The binder covers a helical surface of tubulin-specific chaperone A from flowering plants (Mesangiospermae). This surface is rich in acidic side chains, with a tyrosine, two adjacent methionines and a few basic residues among them. The binder is a 119-residue nanobody whose three variable loops are called CDR1, CDR2 and CDR3. All structures and binding effects here are computed, so experiments might show something different.

Target: MATMRNLKIKTGTCKRIIKELHSYEKEVEREAAKTADMKEKGADSYDLKQQENVLAESRMMVPDCRKRLEAALADLKGTLGELEESEQKSGPEIDDARRTIVEGRP

Starting binder: EVQLVESGGGVVQPGGSLRLSCAASGSIFSLSSMAWYRQAPGKQRELVALIFRSGSTSSADSVKGRFTISRVNAKDTVYLQMNSLRPEDTALYYCYMRYLLSGERYVYWGQGTLVTVSS

Predicted complex (target, then binder):
């Protein structure tokens, strides 16, 4: 049975994963910039290869985090839909869930 | 303080199997992605396999079908099951943990456990 408390918990879960995803995307940006800077400055080939491996690993985190977000959003959407079927269509928890679903879209 | 302690390395013949274990301290294991890296003599350290918080895995092409990474969060432990071992798998194998806190990546390395594959 869906409740406003369950909705709030699932909304929080999605928000945390969205933050995590943004952090991984920022990490990729930083490591890519570092890699580009090392190439421009003619860094040692051993050091550059190691940095390229760090960047590749950072990039792997994004698709996995997106997959986790998709699962969490599906769960949130299910709970929201049950509440709407029981005529619970408004309130701060409902509004927050809807905003979070929009924020989590690709 | 996070510490990673590897075990299970040893000497094995080609075609043999080993299971590596890595026990983590610091109570952040379930929030972390875990991996095994290896470094052969004269070579750079390379990713062998990674297991995400979700339980999804990724493996290097050179070990796909032979090595399986797994985790047991209740034991704060990650494993590497290594089957069909080859001489080129000889390396020092390192446990790796990555943890995200407040937007910052923290990484931790173990001391390594030696795997030797030879006749």
């Amino acid at each position: 049975m869906a409740t406003m408390r369950n909705l709030k918990i699932k909304t929080g879960t999605c928000k945390r994963i969205i933050k995590e995803l943004h952090s991984y995307e920022k990490e990729v940006e930083r490591e890519a910039a570092k890699t580009a800077d090392m190439k421009e400055k003619g860094a040692d080939s051993y050091d550059l290869k190691q940095q390229e491996n760090v960047l590749a690993e950072s990039r792997m985190m994004v698709p996995d985090c997106r997959k986790r977000l998709e699962a969490a959003l599906a769960d949130l959407k299910g709970t929201l839909g049950e509440l709407e079927e029981s005529e619970q269509k408004s309130g701060p928890e409902i509004d927050d869930a809807r905003r979070t679903i929009v924020e989590g879209r690709p | 303080e996070v510490q990673l302690v590897e075990s299970g390395g040893g000497v094995v013949q080609p075609g043999g199997s080993l299971r590596l274990s890595c026990a983590a301290s610091g109570s952040i294991f379930s929030l972390s992605s875990m991996a095994w890296y290896r470094q052969a003599p004269g070579k750079q350290r390379e990713l062998v396999a990674l297991i995400f918080r979700s339980g999804s895995t990724s493996s290097a092409d050179s070990v796909k079908g032979r090595f399986t990474i797994s985790r047991v969060n209740a034991k704060d432990t990650v494993y590497l099951q290594m089957n069909s071992l080859r001489p080129e798998d000889t390396a020092l194998y390192y446990c790796y943990m990555r943890y995200l806190l407040s937007g910052e990546r923290y990484v931790y390395w173990g001391q390594g456990t030696l795997v030797t594959v030879s006749s």

Numbering is sequential along each chain and follows no antibody scheme. Each trial is made on, and compared with, the working design, meaning the best so far.

## Trial 1: R53P

With R53P, binding is expected to increase over the starting design. The binder's Arg53, in CDR2, forms a salt bridge with target Glu20 but lies near the target's positively charged Arg68. Proline gives up the bridge and rests against target Met61 and Arg68, so relief of charge repulsion may explain the gain. The binder also shifts, bringing its Ser33 and Leu50 onto target Glu57. R53P is carried forward.

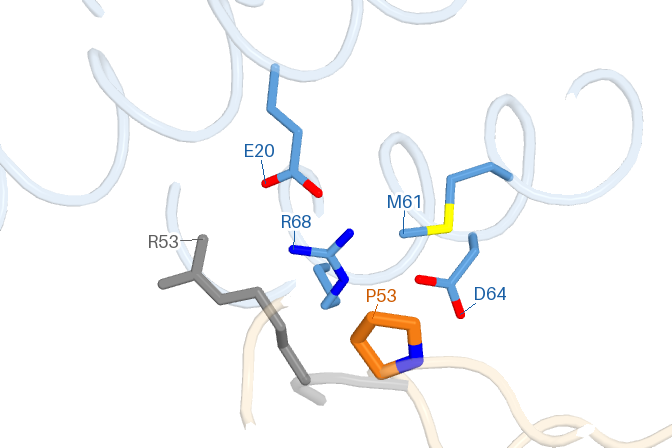
R53P beside target Glu20, Met61, Asp64 and Arg68, with the old side chain gray, the new one orange and target residues blue. In every panel, a dashed line is a polar contact in that particular model; some don't hold up in repeat predictions, and the text doesn't count them.

## Trial 2: L100V

In the predictions, L100V appears to compromise binding. The binder's Leu100, in CDR3, lies against target Ser23, Tyr24 and Glu27, and its backbone hydrogen-bonds to Tyr24. The shorter valine keeps all of this, so the contacts do not explain the decline. Leucine stays.

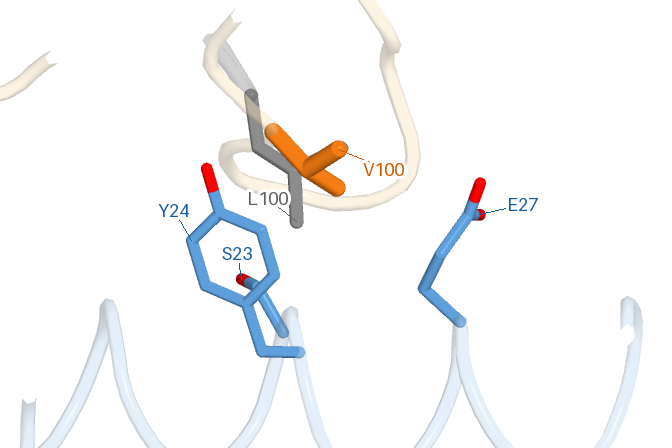
L100V beside target Ser23, Tyr24 and Glu27.

## Trial 3: L31V

L31V is predicted to come out level with the working design. The binder's Leu31, in CDR1, only grazes target Glu20, Met61 and Arg68, and valine is similarly peripheral. Probably neither contributes much, and the substitution is not kept.

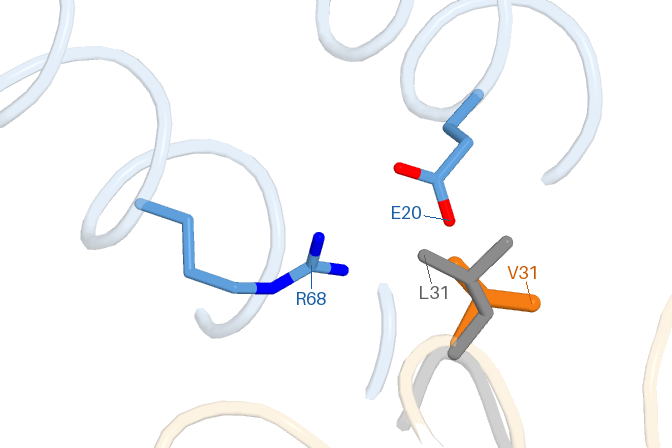
L31V near target Glu20 and Arg68.

## Trial 4: L31P+S33T+L50F

Following L31P+S33T+L50F, the binder is expected to hold the target far less tightly. Its Pro31 remains peripheral, and Phe50 meets target Glu57 as leucine does. Binder Thr33, however, loses serine's hydrogen bond to Glu57, and two hydrogen bonds from CDR3 also disappear. The loops may sit less well, but no single substitution can be blamed. None is kept.

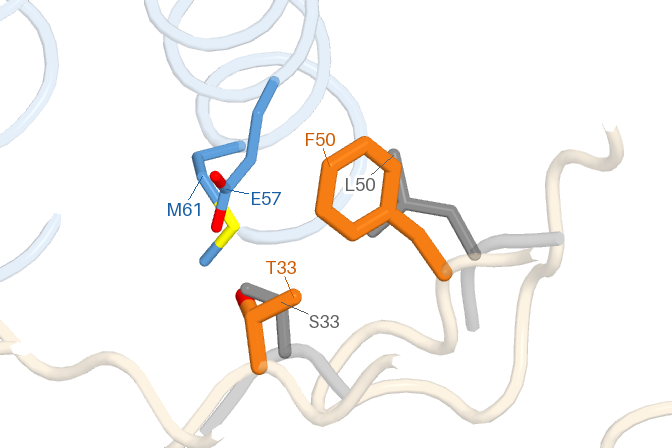
L50F and S33T beside target Glu57 and Met61.

## Trial 5: F52Y+R98T+L100W

Once F52Y+R98T+L100W is introduced, predicted binding falls sharply. Binder Tyr52 keeps phenylalanine's contacts. The short Thr98 gives up arginine's salt bridges to target Glu27 and Glu57 and its hydrogen bonds to target Val54 and Ser58. Binder Trp100 loses target Ser23 and the backbone bond to Tyr24. These combined CDR3 losses plausibly explain the drop, and the variant is discarded.

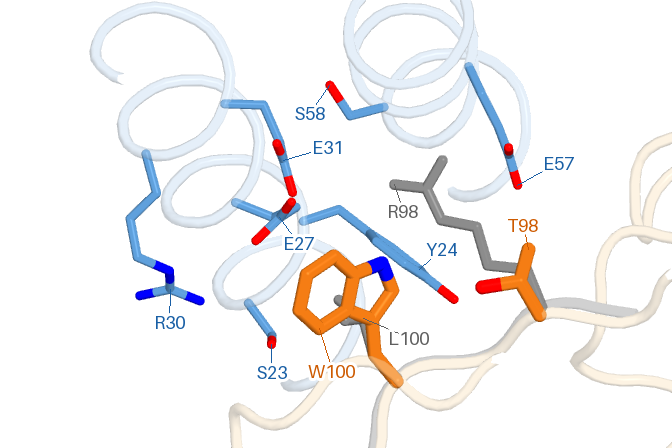
L100W and R98T among target residues including Ser23, Tyr24, Glu27, Glu57 and Ser58.

## Trial 6: S33H+L50I+Y96H

As modelled, S33H+L50I+Y96H appears neutral. Both new histidines hydrogen-bond to target Glu57, like the serine and tyrosine they replace. Binder His33 also reaches target Met61, and Ile50 adds target Met60. Preserving the bonds to Glu57 may be why the set is tolerated, but the extra contacts bring no advantage and the working design stands.

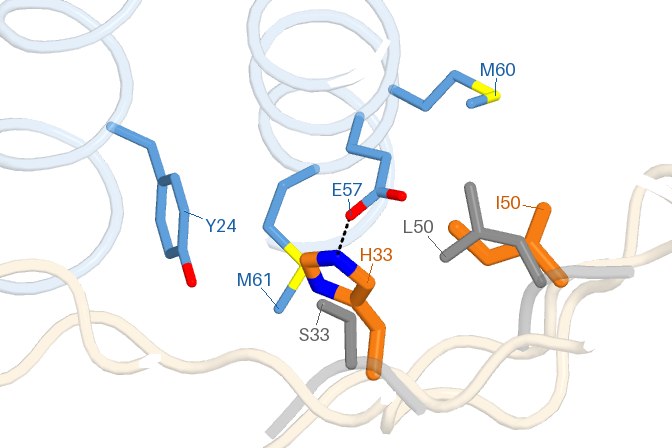
S33H and L50I beside target Tyr24, Glu57, Met60 and Met61.

## Trial 7: S54T+L100H+G103K

S54T+L100H+G103K is predicted to finish far behind the working design. Binder Thr54 retains the hydrogen bonds to target Asp64. His100 in CDR3 gains a hydrogen bond to target Glu27 but loses the one to Tyr24, while binder Lys103 loses glycine's backbone bond to target Arg30. Glycine permits backbone shapes that other residues resist, so CDR3 may be strained, though the effects cannot be separated here. The set is dropped.

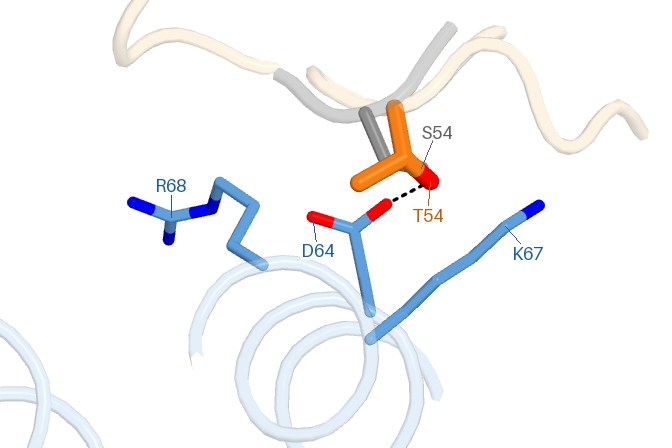
S54T beside target Asp64, Lys67 and Arg68.

## Trial 8: P53W+S54E+S56D

After P53W+S54E+S56D, the computed binding is much weaker. Binder Trp53 keeps target Arg68 but loses Met61. Binder Glu54 lacks serine's side-chain hydrogen bond to target Asp64 and puts a negative charge beside that acid. A new salt bridge from binder Asp56 to target Lys67 apparently cannot compensate, and nothing is carried forward.

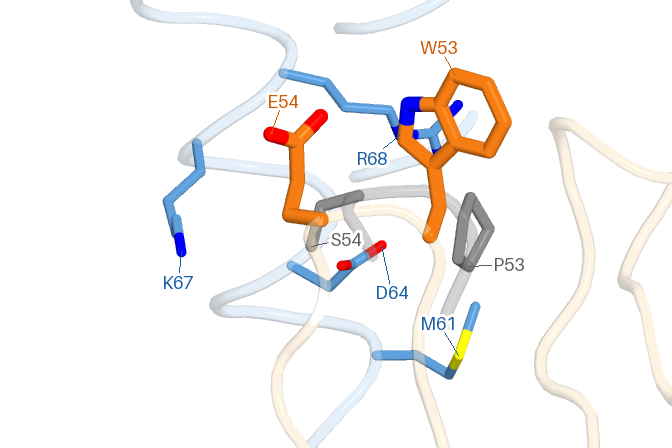
S54E and P53W beside target Met61, Asp64, Lys67 and Arg68.

## Trial 9: S33Q+S58G+L100F

With S33Q+S58G+L100F, binding is expected to decrease greatly. In the working design, binder Ser33 bonds to target Glu57, binder Ser58 brushes target Met60, and binder Leu100 sits against target Tyr24 and its neighbours. The variant cannot be placed reliably on the target, so its contacts and the cause of the decline are unknown. It is set aside.

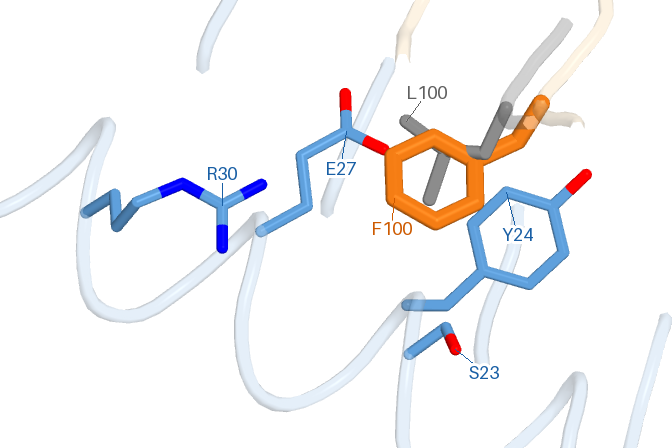
L100F shown with target Ser23, Tyr24, Glu27 and Arg30.

## Trial 10: F52L

By the predictions, F52L leaves binding about unchanged. The binder's Phe52 spans target Glu57, Met60, Met61 and Asp64, and leucine keeps all but Glu57. A medium-sized hydrophobic side chain seems enough to cover the methionines without an aromatic ring. The working design is unchanged.

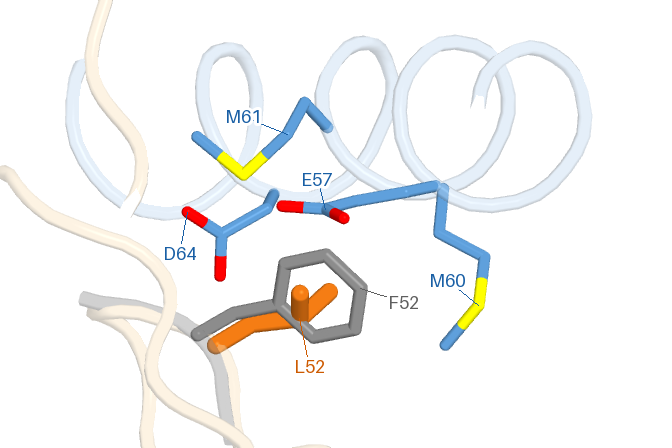
F52L beside target Glu57, Met60, Met61 and Asp64.

## Trial 11: F52W+P53A+S54G

F52W+P53A+S54G is expected to trail the working design by a wide margin. Binder Trp52 adds a hydrogen bond to the backbone of target Glu57, and the CDR2 backbone gains bonds to target Asp64 and Lys67. Yet binder Ala53 loses target Met61, and Gly54 has no hydroxyl to offer Asp64. Removing proline while adding glycine may also loosen the loop. The set is rejected, and it shows that new hydrogen bonds need not improve a design.

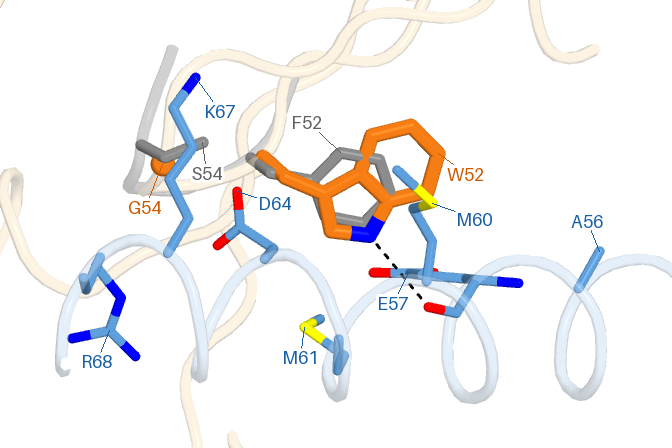
F52W and S54G among target residues including Glu57, Met60, Met61, Asp64 and Lys67.

## Trial 12: P53V+S54I+G103D

Following P53V+S54I+G103D, the binder is predicted to bind far less tightly. The replaced residues contact target Met61 and Arg68 (Pro53), Asp64 (Ser54) and Arg30 (Gly103). Isoleucine cannot make serine's side-chain hydrogen bond, but without a dependable bound structure, that explanation remains a guess. None of the three is kept.

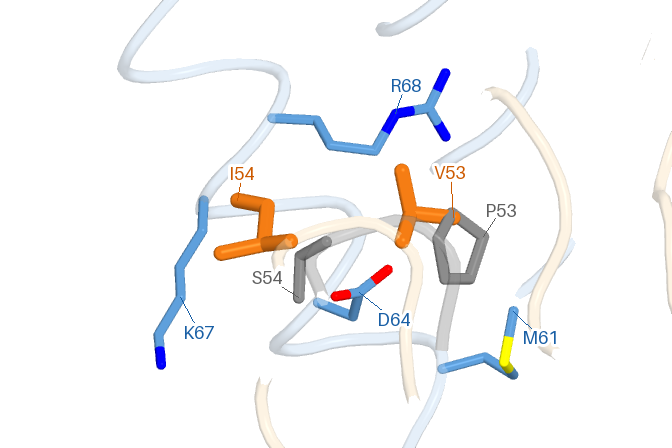
S54I and P53V shown with target Met61, Asp64, Lys67 and Arg68.

## Trial 13: S54T

With S54T alone, binding is expected to stay level. Threonine preserves serine's backbone and side-chain hydrogen bonds to target Asp64 and still lies against Lys67 and Arg68. This suggests that the loss in trial 7 involves its CDR3 substitutions. The working design stands.

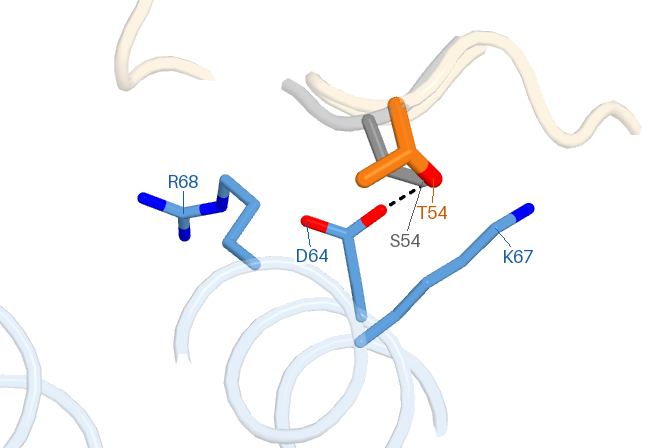
S54T beside target Asp64, Lys67 and Arg68.

## Trial 14: Y96H

In the model, Y96H appears neutral. The binder's Tyr96 presses against target Glu57 and hydrogen-bonds to it, whereas histidine here scarcely reaches it. That bond seems dispensable, perhaps because binder Ser33 and Arg98 also hold Glu57. Tyrosine stays.

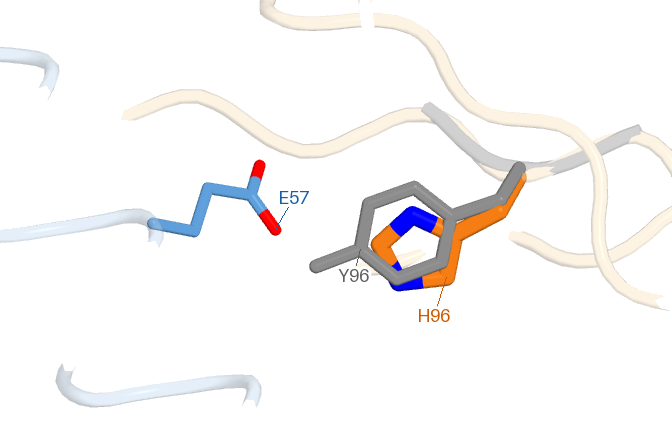
Y96H beside target Glu57.

## Trial 15: P53W+Y96N+R105I

P53W+Y96N+R105I is predicted to come out far behind the working design. It replaces the binder's proline against target Met61 and Arg68, its tyrosine bonded to target Glu57, and an arginine that pairs with target Glu31 while lying near Lys34. No trustworthy binding arrangement emerges, so new contacts cannot explain the loss. The variant is dropped.

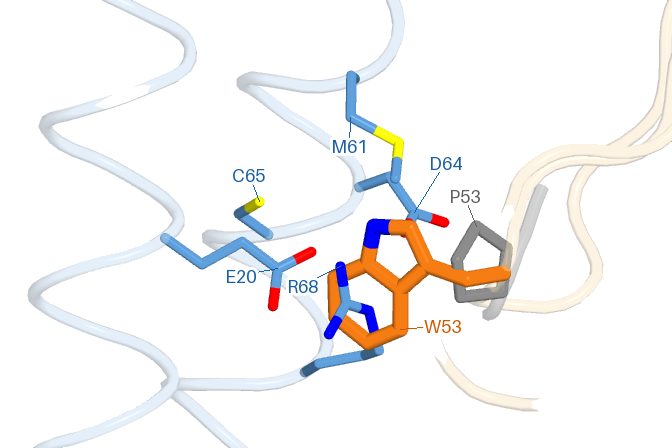
P53W, with the variant laid onto the earlier design's pose, near target Glu20, Met61, Asp64, Cys65 and Arg68.

## Trial 16: F52L+S54T+R98F

Following F52L+S54T+R98F, the binder is expected to hold the target more tightly. Its Leu52 covers the target methionines, and its Thr54 keeps the bonds to target Asp64. Binder Phe98 trades arginine's salt bridges and hydrogen bonds for packing against target Tyr24 and Glu57. Meanwhile binder Arg105 leaves target Glu31 and pairs with Glu27 and Glu57, the acids that Arg98 releases.

The design may thus gain aromatic packing while keeping those charges matched. F52L and S54T are each neutral alone, but R98F is not isolated, so the gain belongs to the combination. All three are carried forward.

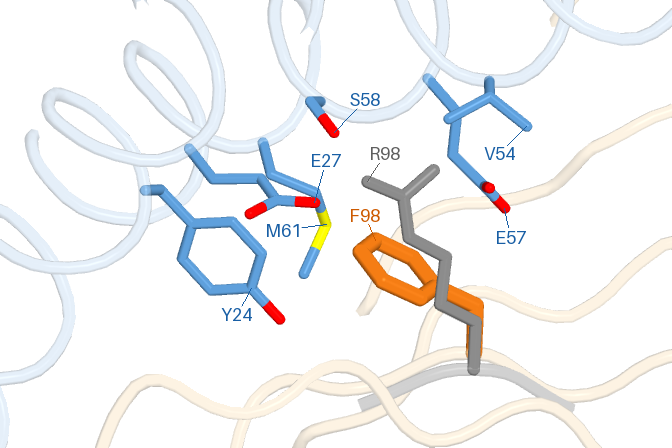
R98F among target Tyr24, Glu27, Val54, Glu57, Ser58 and Met61.

## Trial 17: T57A+Y96Q+R105L

Once T57A+Y96Q+R105L is introduced, predicted binding drops steeply. Binder position 57 has no lasting target contact before or after. Binder Gln96 loses tyrosine's bond to target Glu57, Leu105 loses the salt bridges to target Glu27 and Glu57, and the whole binder shifts. Depriving these acids of partners is a plausible cause, though the individual shares are unknown. The set is discarded.

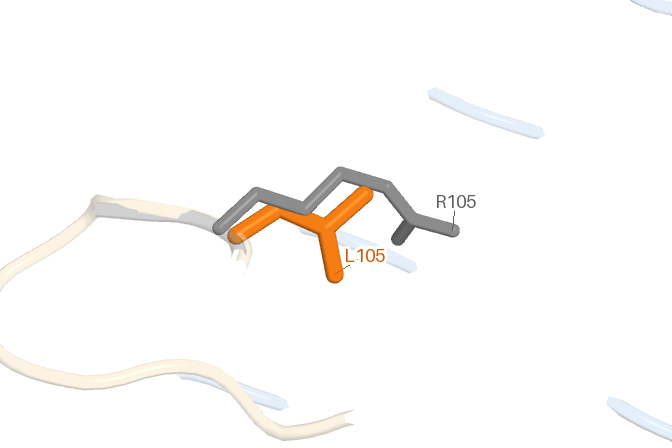
R105L, with the old binder laid onto the new pose and no target residue close enough to draw.

## Trial 18: L52R+P53K+S58L

As computed, L52R+P53K+S58L appears to compromise binding severely. In the working design, binder Leu52, Pro53 and Ser58 together cover target Met60 and Met61. The variant puts positive charges at positions facing these methionines and target Arg68, which may be unfavorable, but its placement is too uncertain to confirm this. It is not kept.

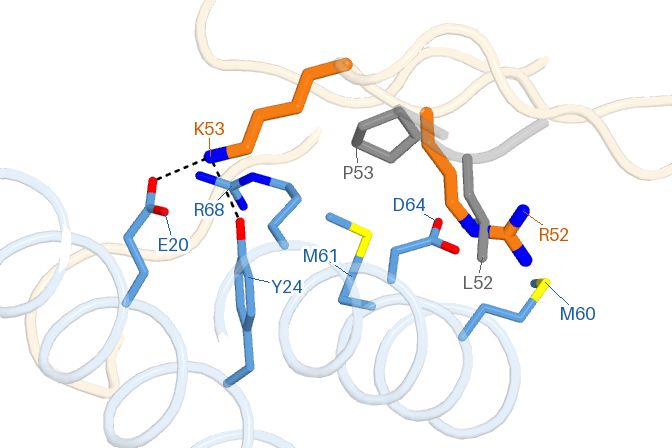
L52R and P53K shown with target residues including Met60, Met61, Asp64 and Arg68.

## The final design

The best design comes from trial 16 and carries F52L+R53P+S54T+R98F. It is predicted to bind far better than the starting nanobody, and its interface is modelled with confidence.

Final binder: EVQLVESGGGVVQPGGSLRLSCAASGSIFSLSSMAWYRQAPGKQRELVALILPTGSTSSADSVKGRFTISRVNAKDTVYLQMNSLRPEDTALYYCYMFYLLSGERYVYWGQGTLVTVSS

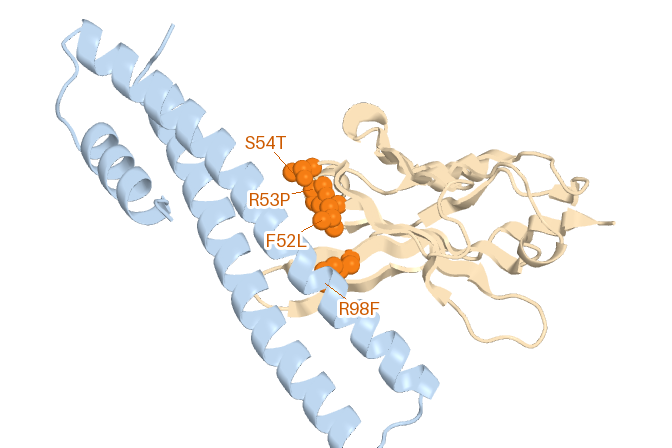
The final complex, with the target pale blue, the binder pale orange and side chains that differ from the start as orange spheres.

## What this target wants

In CDR2, the predictions favor leucine or phenylalanine at binder position 52 over target Met60 and Met61, proline at 53 against target Met61 and Arg68, and serine or threonine at 54 to hydrogen-bond with target Asp64. Around target Glu57, they favor hydrogen-bond donors at binder positions 33 and 96, though the latter's bond seems dispensable while Arg98 is present, along with an aliphatic side chain at 50.

In CDR3, the preferred arrangement places binder Phe98 and Leu100 against target Tyr24, with binder Arg105 pairing with target Glu27 and Glu57. Even valine in place of Leu100 lowers predicted binding.

The predictions argue against positive charge or bulk at binder position 53, losing the hydroxyl at 54, replacing Gly103, and stripping the target's acids of their partners. Most of these warnings come from combined substitutions, so they apply more firmly to those combinations than to any one residue.